The target is a bacterial SnoaL-like domain-containing protein.

Target sequence: MTLSRATMDRIMDEHFAFEMRDDVEGVLATLAEDVEHDIVGAPTGATEGREAARGFYEALFSDLADGRVTTIRRLYGDDFLIDESQWSGRAPGRPFGIAGGNRPLSFRLLHVVQFRPNGAIARENVWIDLAAIQQQLALG

Starting minibinder sequence: SRAVEFARELLEEIVRQEEAGLIGADYVRRAMEPLDRLEEAYGLEDNPEWQEIMRELEELYERLKRREAR

Predicted starting complex, target first:
Amino acid sequence: MTLSRATMDRIMDEHFAFEMRDDVEGVLATLAEDVEHDIVGAPTGATEGREAARGFYEALFSDLADGRVTTIRRLYGDDFLIDESQWSGRAPGRPFGIAGGNRPLSFRLLHVVQFRPNGAIARENVWIDLAAIQQQLALG
Amino acid sequence: SRAVEFARELLEEIVRQEEAGLIGADYVRRAMEPLDRLEEAYGLEDNPEWQEIMRELEELYERLKRREAR
């Protein structure tokens, strides 16, 4: 049984909504217990399981603030979606290792999200526009 | 096609980040994974624009892989 596009959209929108509220437990509830969570290019590489994902989201929510995500487009397969979006907000911490200085920040990101038949997110791979982040935060 | 437009934009972004020195071969390979899925889902294996984009990505990956092996 394959998920509908509408169902995949609802789950992804819920996942983003939890992120925008800094709700770690809510975000984790959208993930499979053995989720592969991957910020592509990060020194840690891909991680497995909700507890590694917890660590990531706790750090992310301390590094970024006042976030809003706007979807630019989505593309779909039978059990996955791709979401291209724009994040905007502020950077009080060190997002992705770069000192934020509590400055305004906006960047594009790409999510590839694979779902289990029950709707749990089994894999989340995220690409970010590091060049834009570096440029914005370097201009101090 | 929306998938071709997406792939072209992704290629352009990857090139920009590589030129800034921010990404390596693994990043490019990982970005190709969703494109492989889209190729299958949308039947794009014989689309010439699609194939050119995939070829450019593969060439970039191989170049970066060689650079990193030094």

All structures and outcomes here are computed predictions, untested by experiment.

## Step 1: L10E

Q: Would swapping the starting design for the L10E variant improve predicted binding?

A: No, it is a large setback. Leu10, in the binder's first helix, only grazes the target's Leu110, yet with glutamate there the binder cannot be placed reliably on the target. A likely reason is the cost of putting a charge in nonpolar surroundings. The starting design remains the running best.

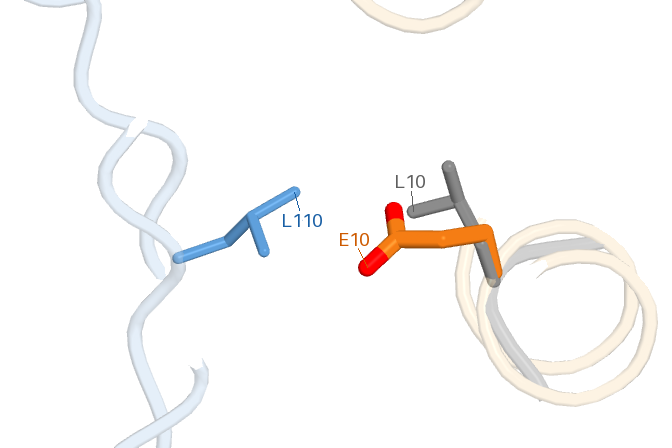
L10E laid onto the earlier design's pose near target Leu110, with the old side chain gray, the new one orange and target residues blue. The close-ups each come from a single predicted structure, whose polar contacts are dashed; some don't hold up in repeat predictions, and the text doesn't count them.

## Step 2: P34V

Q: Would P34V be a step backward for predicted binding?

A: No, it is a big advance, and the variant becomes the running best. In the binder's second helix, Pro34 and its replacement both rest against the target's Val112 and Trp127. Valine keeps this patch nonpolar and restores the backbone NH that proline lacks, which may steady the helix. Elsewhere, binder Tyr42 now meets target Leu75, and binder Gln17 trades a hydrogen bond to the target's backbone at Ile128 for one at Ala131.

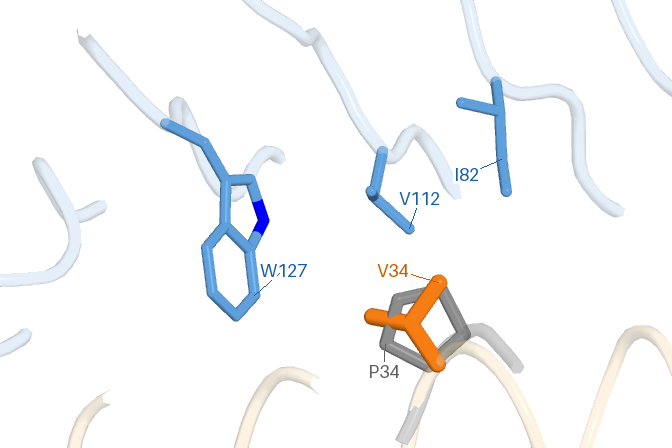
P34V with target Ile82, Val112 and Trp127.

## Step 3: A3W

Q: Is the A3W variant predicted to be a poorer binder than the running best?

A: Yes, much poorer. Ala3, early in the binder's first helix, brushes the target's Leu75, while tryptophan finds no lasting partner. The binder also loses the salt bridge from Arg37 to target Asp79 and the contact between Tyr42 and target Leu75. The large ring may fit badly here and shift the binder.

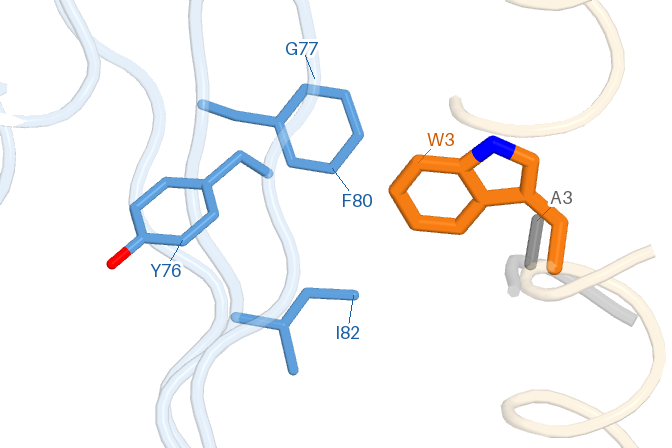
A3W with the old binder laid onto the new pose, near target Tyr76, Gly77, Phe80 and Ile82.

## Step 4: E13Y

Q: Does E13Y make the binder bind better in the predictions?

A: No, binding stays about the same. Glu13, in the binder's first helix, lies near the target's Asp129, another negative charge. Tyrosine removes that pairing, leans against Asp129 and hydrogen bonds to the target's backbone at Ile128 and Asp129. These contacts look favorable and do not explain the lack of gain. Glu13 stays.

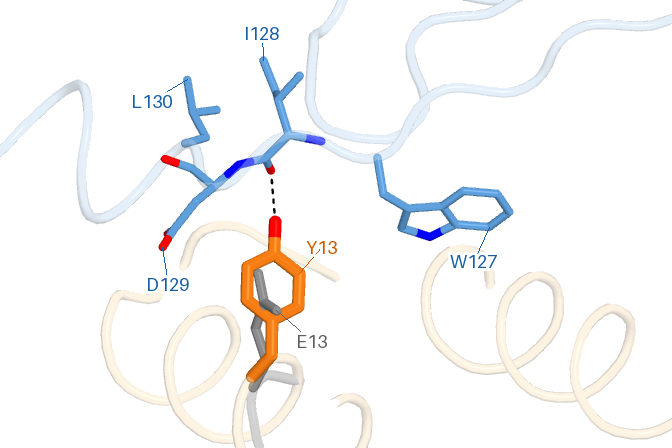
E13Y with target Trp127, Ile128, Asp129 and Leu130.

## Step 5: R30V

Q: Would replacing the running best with the R30V variant improve modelled binding?

A: No, it is a setback. Arg30, in the binder's second helix, forms a salt bridge with the target's Asp38 and lies against its Val40 and Trp127. Valine keeps the nonpolar contacts and reaches target Asn125, but cannot pair with Asp38, which probably contributes to the decline.

Elsewhere, binder Gln17 gains contact with target Ala131, and binder Glu33 pairs with target Arg123. However, the binder's Arg37 and Tyr42 lose their links to the target's Asp79 and Leu75, respectively.

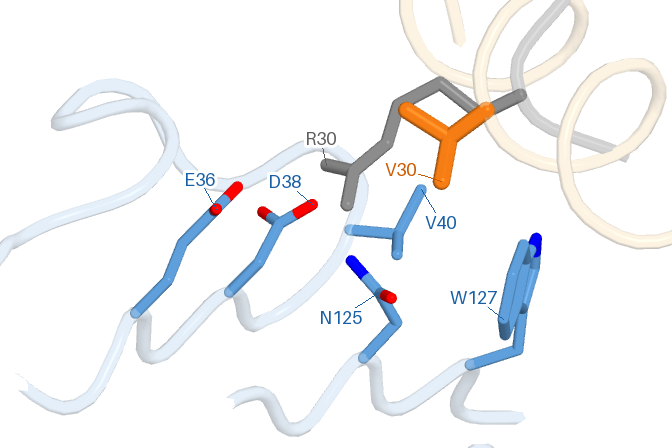
R30V with target Asp38, Val40, Asn125 and Trp127.

## Step 6: V34R

Q: Would V34R set this binder back?

A: Yes, predicted binding worsens sharply. The binder's Val34 sits against the target's Val112 and Trp127, whereas the arginine variant has no dependable bound arrangement. A long, charged side chain probably cannot be accommodated on this hydrophobic patch.

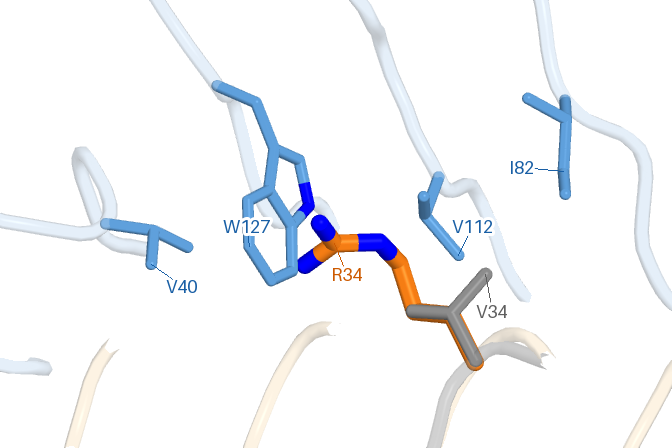
V34R laid onto the earlier design's pose, with target Val40, Ile82, Val112 and Trp127.

## Step 7: R30I

Q: Is the R30I variant expected to bind less well than the running best?

A: Yes, it is a poorer binder. Isoleucine preserves the contacts that binder Arg30 makes with the target's Val40 and Trp127, but gives up the salt bridge to Asp38. Valine and isoleucine both fall short, which suggests that nonpolar contact cannot replace this charge pair.

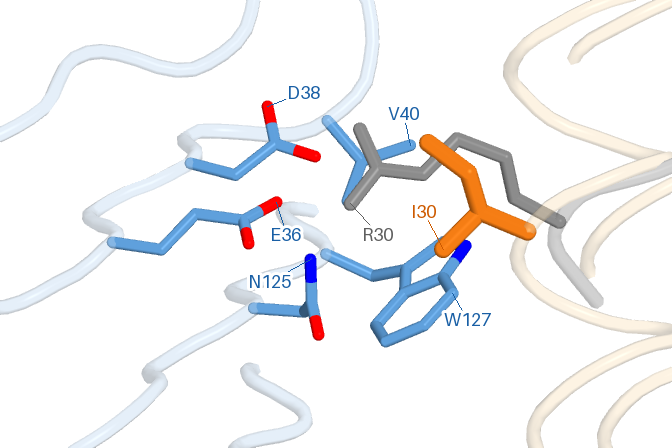
R30I with target Asp38, Val40, Asn125 and Trp127.

## Step 8: R16N

Q: Does R16N strengthen predicted binding?

A: No, it hardly changes. Arg16, in the binder's first helix, forms a salt bridge with the target's Asp129, while the shorter, neutral asparagine makes no consistent contact. Binder Gln17 also loses its hydrogen bond to the backbone of target Ala131. This salt bridge appears to matter less than the one from Arg30. The running best keeps Arg16.

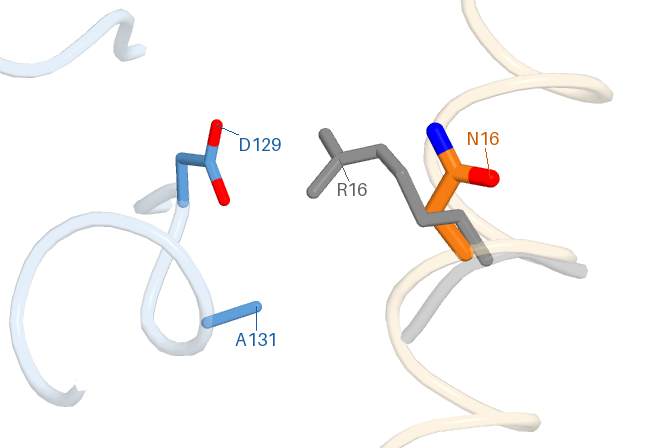
R16N with target Asp129 and Ala131.

## Step 9: L38N

Q: Would trading the running best for the L38N variant improve computed binding?

A: No, it is a severe setback. Leu38, in the binder's second helix, nestles among the target's Leu75, Phe80 and Ile82. With asparagine, no trustworthy placement of the binder emerges. Although similar in size to leucine, asparagine needs hydrogen bond partners that these nonpolar side chains cannot offer, a plausible cause of the loss.

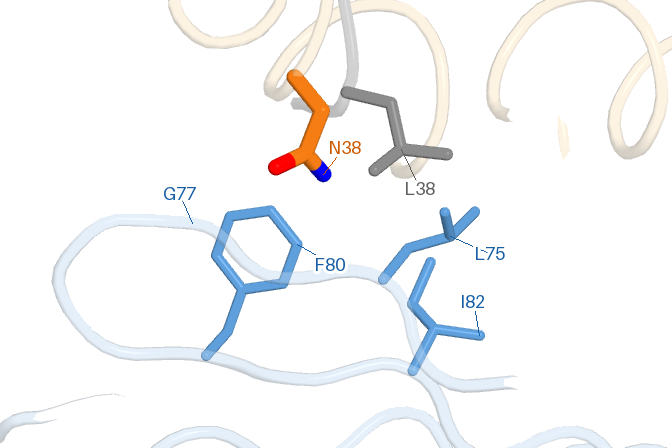
L38N laid onto the earlier design's pose, with target Leu75, Phe80 and Ile82.

## Step 10: F6R

Q: Would F6R be a move backward for this binder?

A: Yes, modelled binding worsens greatly. Phe6, in the binder's first helix, presses against the target's Leu75, Ile82 and Leu110. Arginine still reaches both leucines and forms a salt bridge with target Glu84, but it loses Ile82 and brings positive charge close to target Arg73. The new pairing apparently cannot make up for the repulsion and the missing aromatic ring.

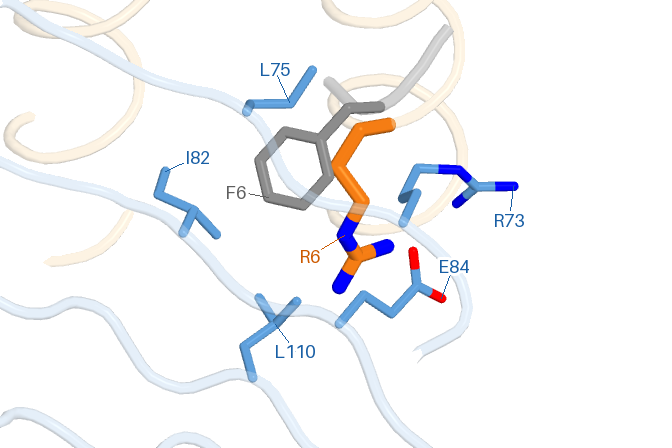
F6R with target Arg73, Leu75, Ile82, Glu84 and Leu110.

## Step 11: R2D

Q: Is the R2D variant a poorer binder than the running best in the predictions?

A: No, it is a better binder, and the substitution is carried forward alongside P34V. At the start of the binder's first helix, both Arg2 and Asp2 only skim the target's Arg73 and Leu75. Elsewhere, binder Glu5 settles against target Arg73, and binder Glu13 against target Asp129. Removing a positive charge near Arg73 may help, and aspartate generally suits the beginning of a helix, but the direct contacts leave the cause open.

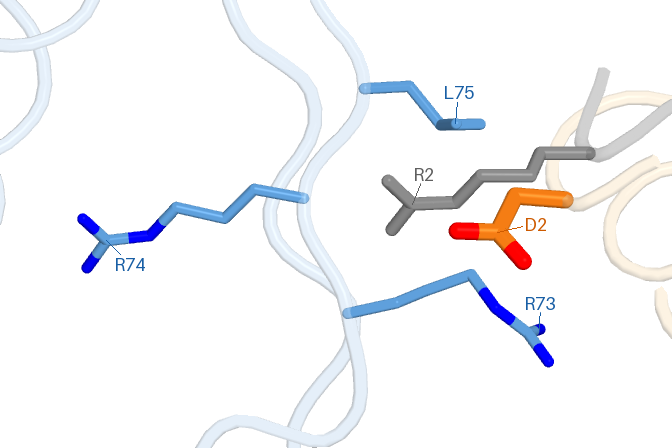
R2D with target Arg73, Arg74 and Leu75.

## Step 12: L10W

Q: Does L10W make the binder hold the target better?

A: Yes, predicted binding goes up, and this variant becomes the running best. Where binder Leu10 just reaches the target's Leu110, tryptophan lies against both Leu110 and Trp127. Its broad ring probably covers hydrophobic surface that leucine leaves open, consistent with the poor showing of glutamate here.

Binder Asp2 also gains a hydrogen bond from its backbone to target Arg73, and binder Gln17 gains contact with target Ala131, while binder Arg30 loses touch with target Val40.

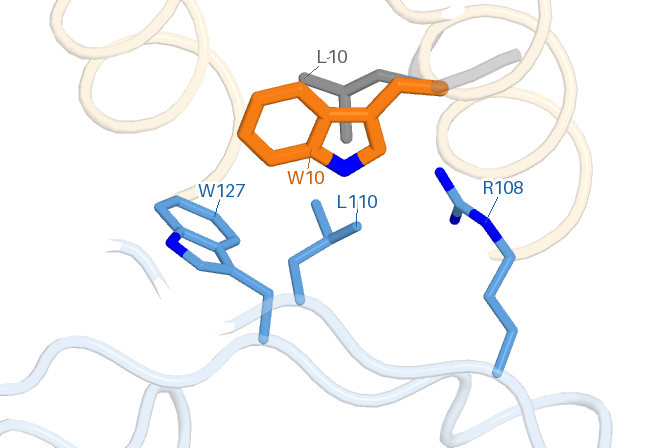
L10W with target Arg108, Leu110 and Trp127.

## Step 13: E5D

Q: Would swapping the running best for the E5D variant improve expected binding?

A: No, it is a lateral change. Glu5, in the binder's first helix, forms a salt bridge with the target's Arg73. Aspartate keeps the charge but is shorter and scarcely reaches Arg73, and the backbone hydrogen bond from binder Asp2 disappears too. Neither interaction seems essential. Glu5 stays.

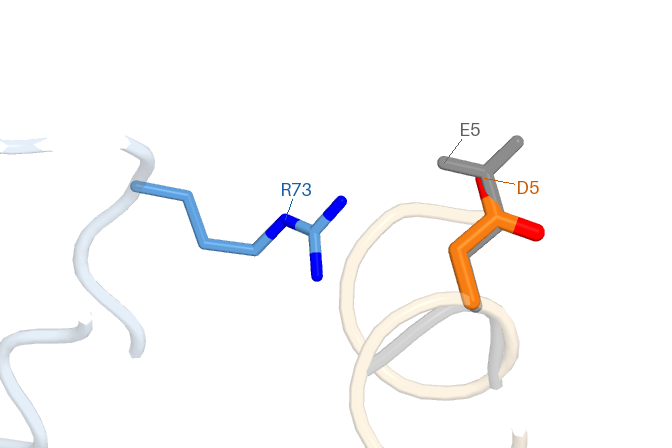
E5D with target Arg73.

## Step 14: Q17H

Q: Would Q17H be a step backward for modelled binding?

A: No, it is more like standing still. Gln17, in the binder's first helix, touches the target's Asp129 and Ala131 and hydrogen bonds to its backbone at Leu130 and Ala131. Histidine, also a hydrogen bond donor, reproduces these contacts, although Leu22 in the binder's loop parts from target Leu130. The substitution is not kept.

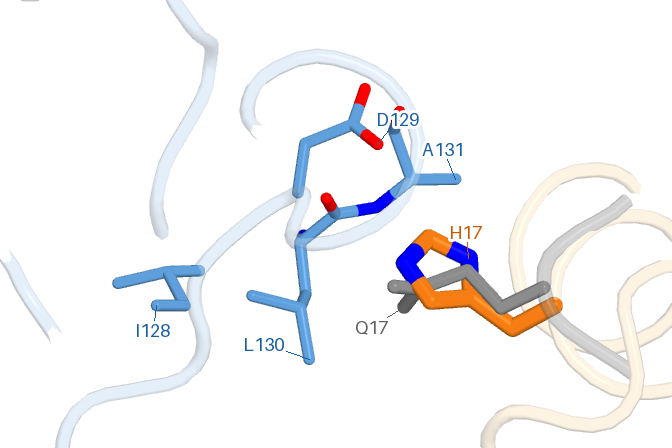
Q17H with target Ile128, Asp129, Leu130 and Ala131.

## Step 15: Q17I

Q: Is the Q17I variant predicted to bind more weakly than the running best?

A: No, it is an equivalent binder. Isoleucine keeps contact with the target's Asp129, but loses Ala131 and cannot form glutamine's side-chain hydrogen bonds. Binder Arg30 regains contact with target Val40. The hydrogen bonds may bring little net benefit, since water can also satisfy those groups. Gln17 stays in the binder.

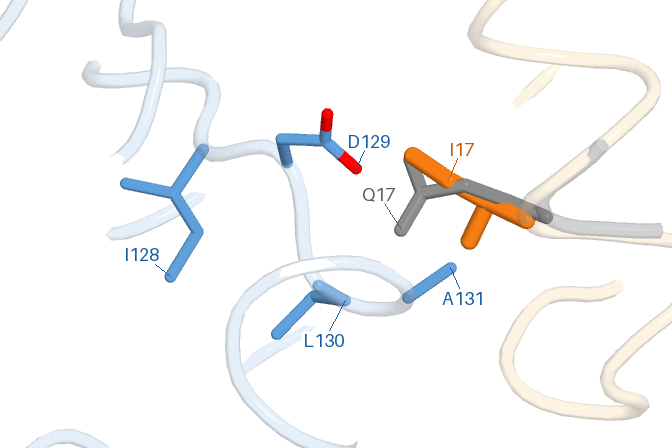
Q17I with target Ile128, Asp129, Leu130 and Ala131.

## Step 16: A3V

Q: Does A3V raise predicted affinity?

A: No, it stays about level. Like binder Ala3, valine makes only glancing contact with the target's Leu75. The salt bridge to target Arg73 passes from binder Glu5 to Asp2, and binder Arg30 picks up target Val40. There seems to be room for a modest side chain here, though not for tryptophan. Ala3 is retained.

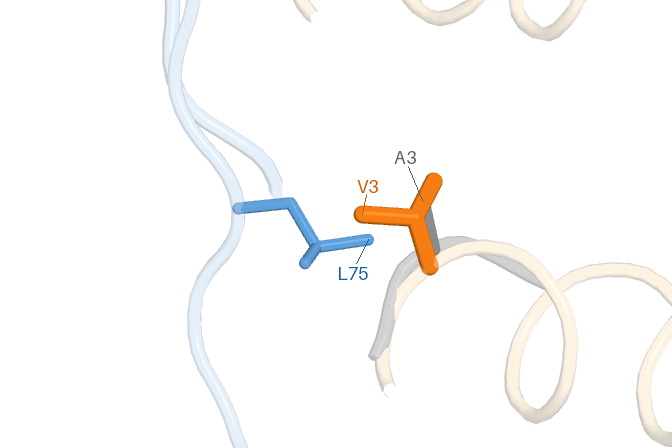
A3V with target Leu75.

## Step 17: D2N

Q: Would exchanging the running best for the D2N variant improve computed binding?

A: No, it is a sideways move. Asparagine keeps the backbone hydrogen bond that binder Asp2 makes to the target's Arg73, adds further hydrogen bonding to that residue and rests against target Leu75. The tie suggests that the gain from R2D owes more to removing arginine than to adding negative charge. Asp2 stays.

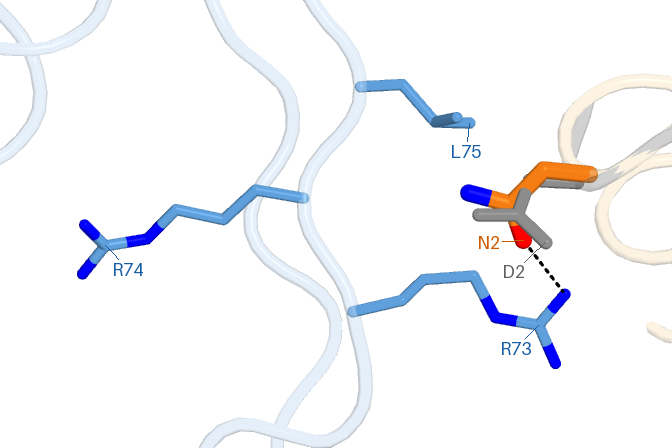
D2N with target Arg73, Arg74 and Leu75.

## Step 18: E13V

Q: Would E13V cost this binder ground?

A: No, predicted binding holds roughly steady. In the running best, binder Glu13 forms a salt bridge with the target's Arg108 but also lies against its negatively charged Asp129. Valine keeps the Asp129 contact and removes both attraction and repulsion, which may cancel. The binder's Arg30 and Val34 gain contact with target Val40 and Ile82, respectively. The substitution is not carried forward.

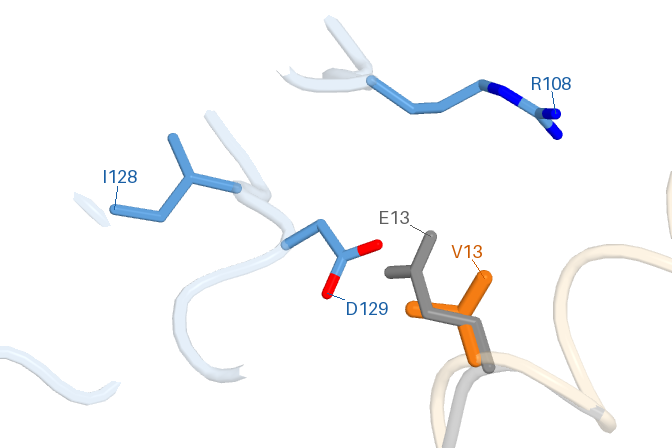
E13V with target Arg108, Ile128 and Asp129.

## Step 19: L38D

Q: Is the L38D variant expected to be a poorer binder than the running best?

A: Yes, by a wide margin. Binder Leu38 fits against the target's Leu75, Phe80 and Ile82, and with aspartate the binder's position becomes uncertain. Burying a charge there is probably costly. Because neutral asparagine also fares very badly, the shared problem seems to be the loss of a hydrophobic side chain.

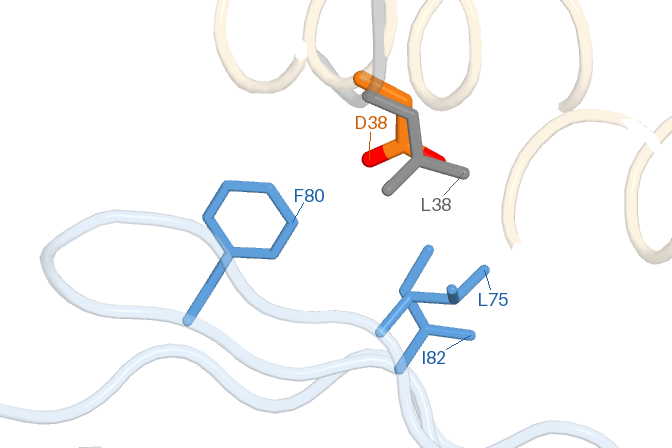
L38D laid onto the earlier design's pose, with target Leu75, Phe80 and Ile82.

## What the target wants

The best design overall carries R2D, L10W and P34V, and is predicted to bind far better than the starting design.

Final sequence: SDAVEFAREWLEEIVRQEEAGLIGADYVRRAMEVLDRLEEAYGLEDNPEWQEIMRELEELYERLKRREAR

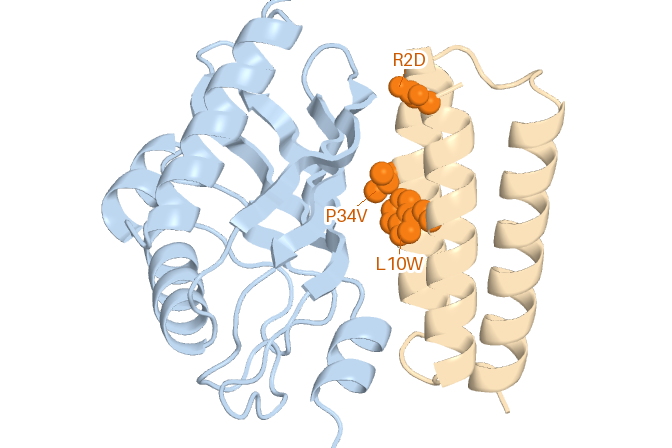
The whole final complex, with the target pale blue, the binder pale orange and the side chains that differ from the start as orange spheres.

The predictions favor a binder whose helices lay a hydrophobic face across the target's strands, covering Leu75, Phe80, Ile82, Leu110, Val112 and Trp127. On the binder, that means aromatic rings at positions 6 and 10, a compact nonpolar residue such as valine in place of proline at 34, and leucine at 38. They also favor arginine at 30, paired with target Asp38, and aspartate or asparagine at 2, near target Arg73.

Binder positions 5, 13, 16 and 17 tolerate the substitutions tried, so a salt bridge or hydrogen bond does not by itself mark a position as important. The predictions argue against charged residues at 6, 10 and 34, polar or charged ones at 38, a bulky ring at 3, arginine at 2, and a purely nonpolar side chain at 30.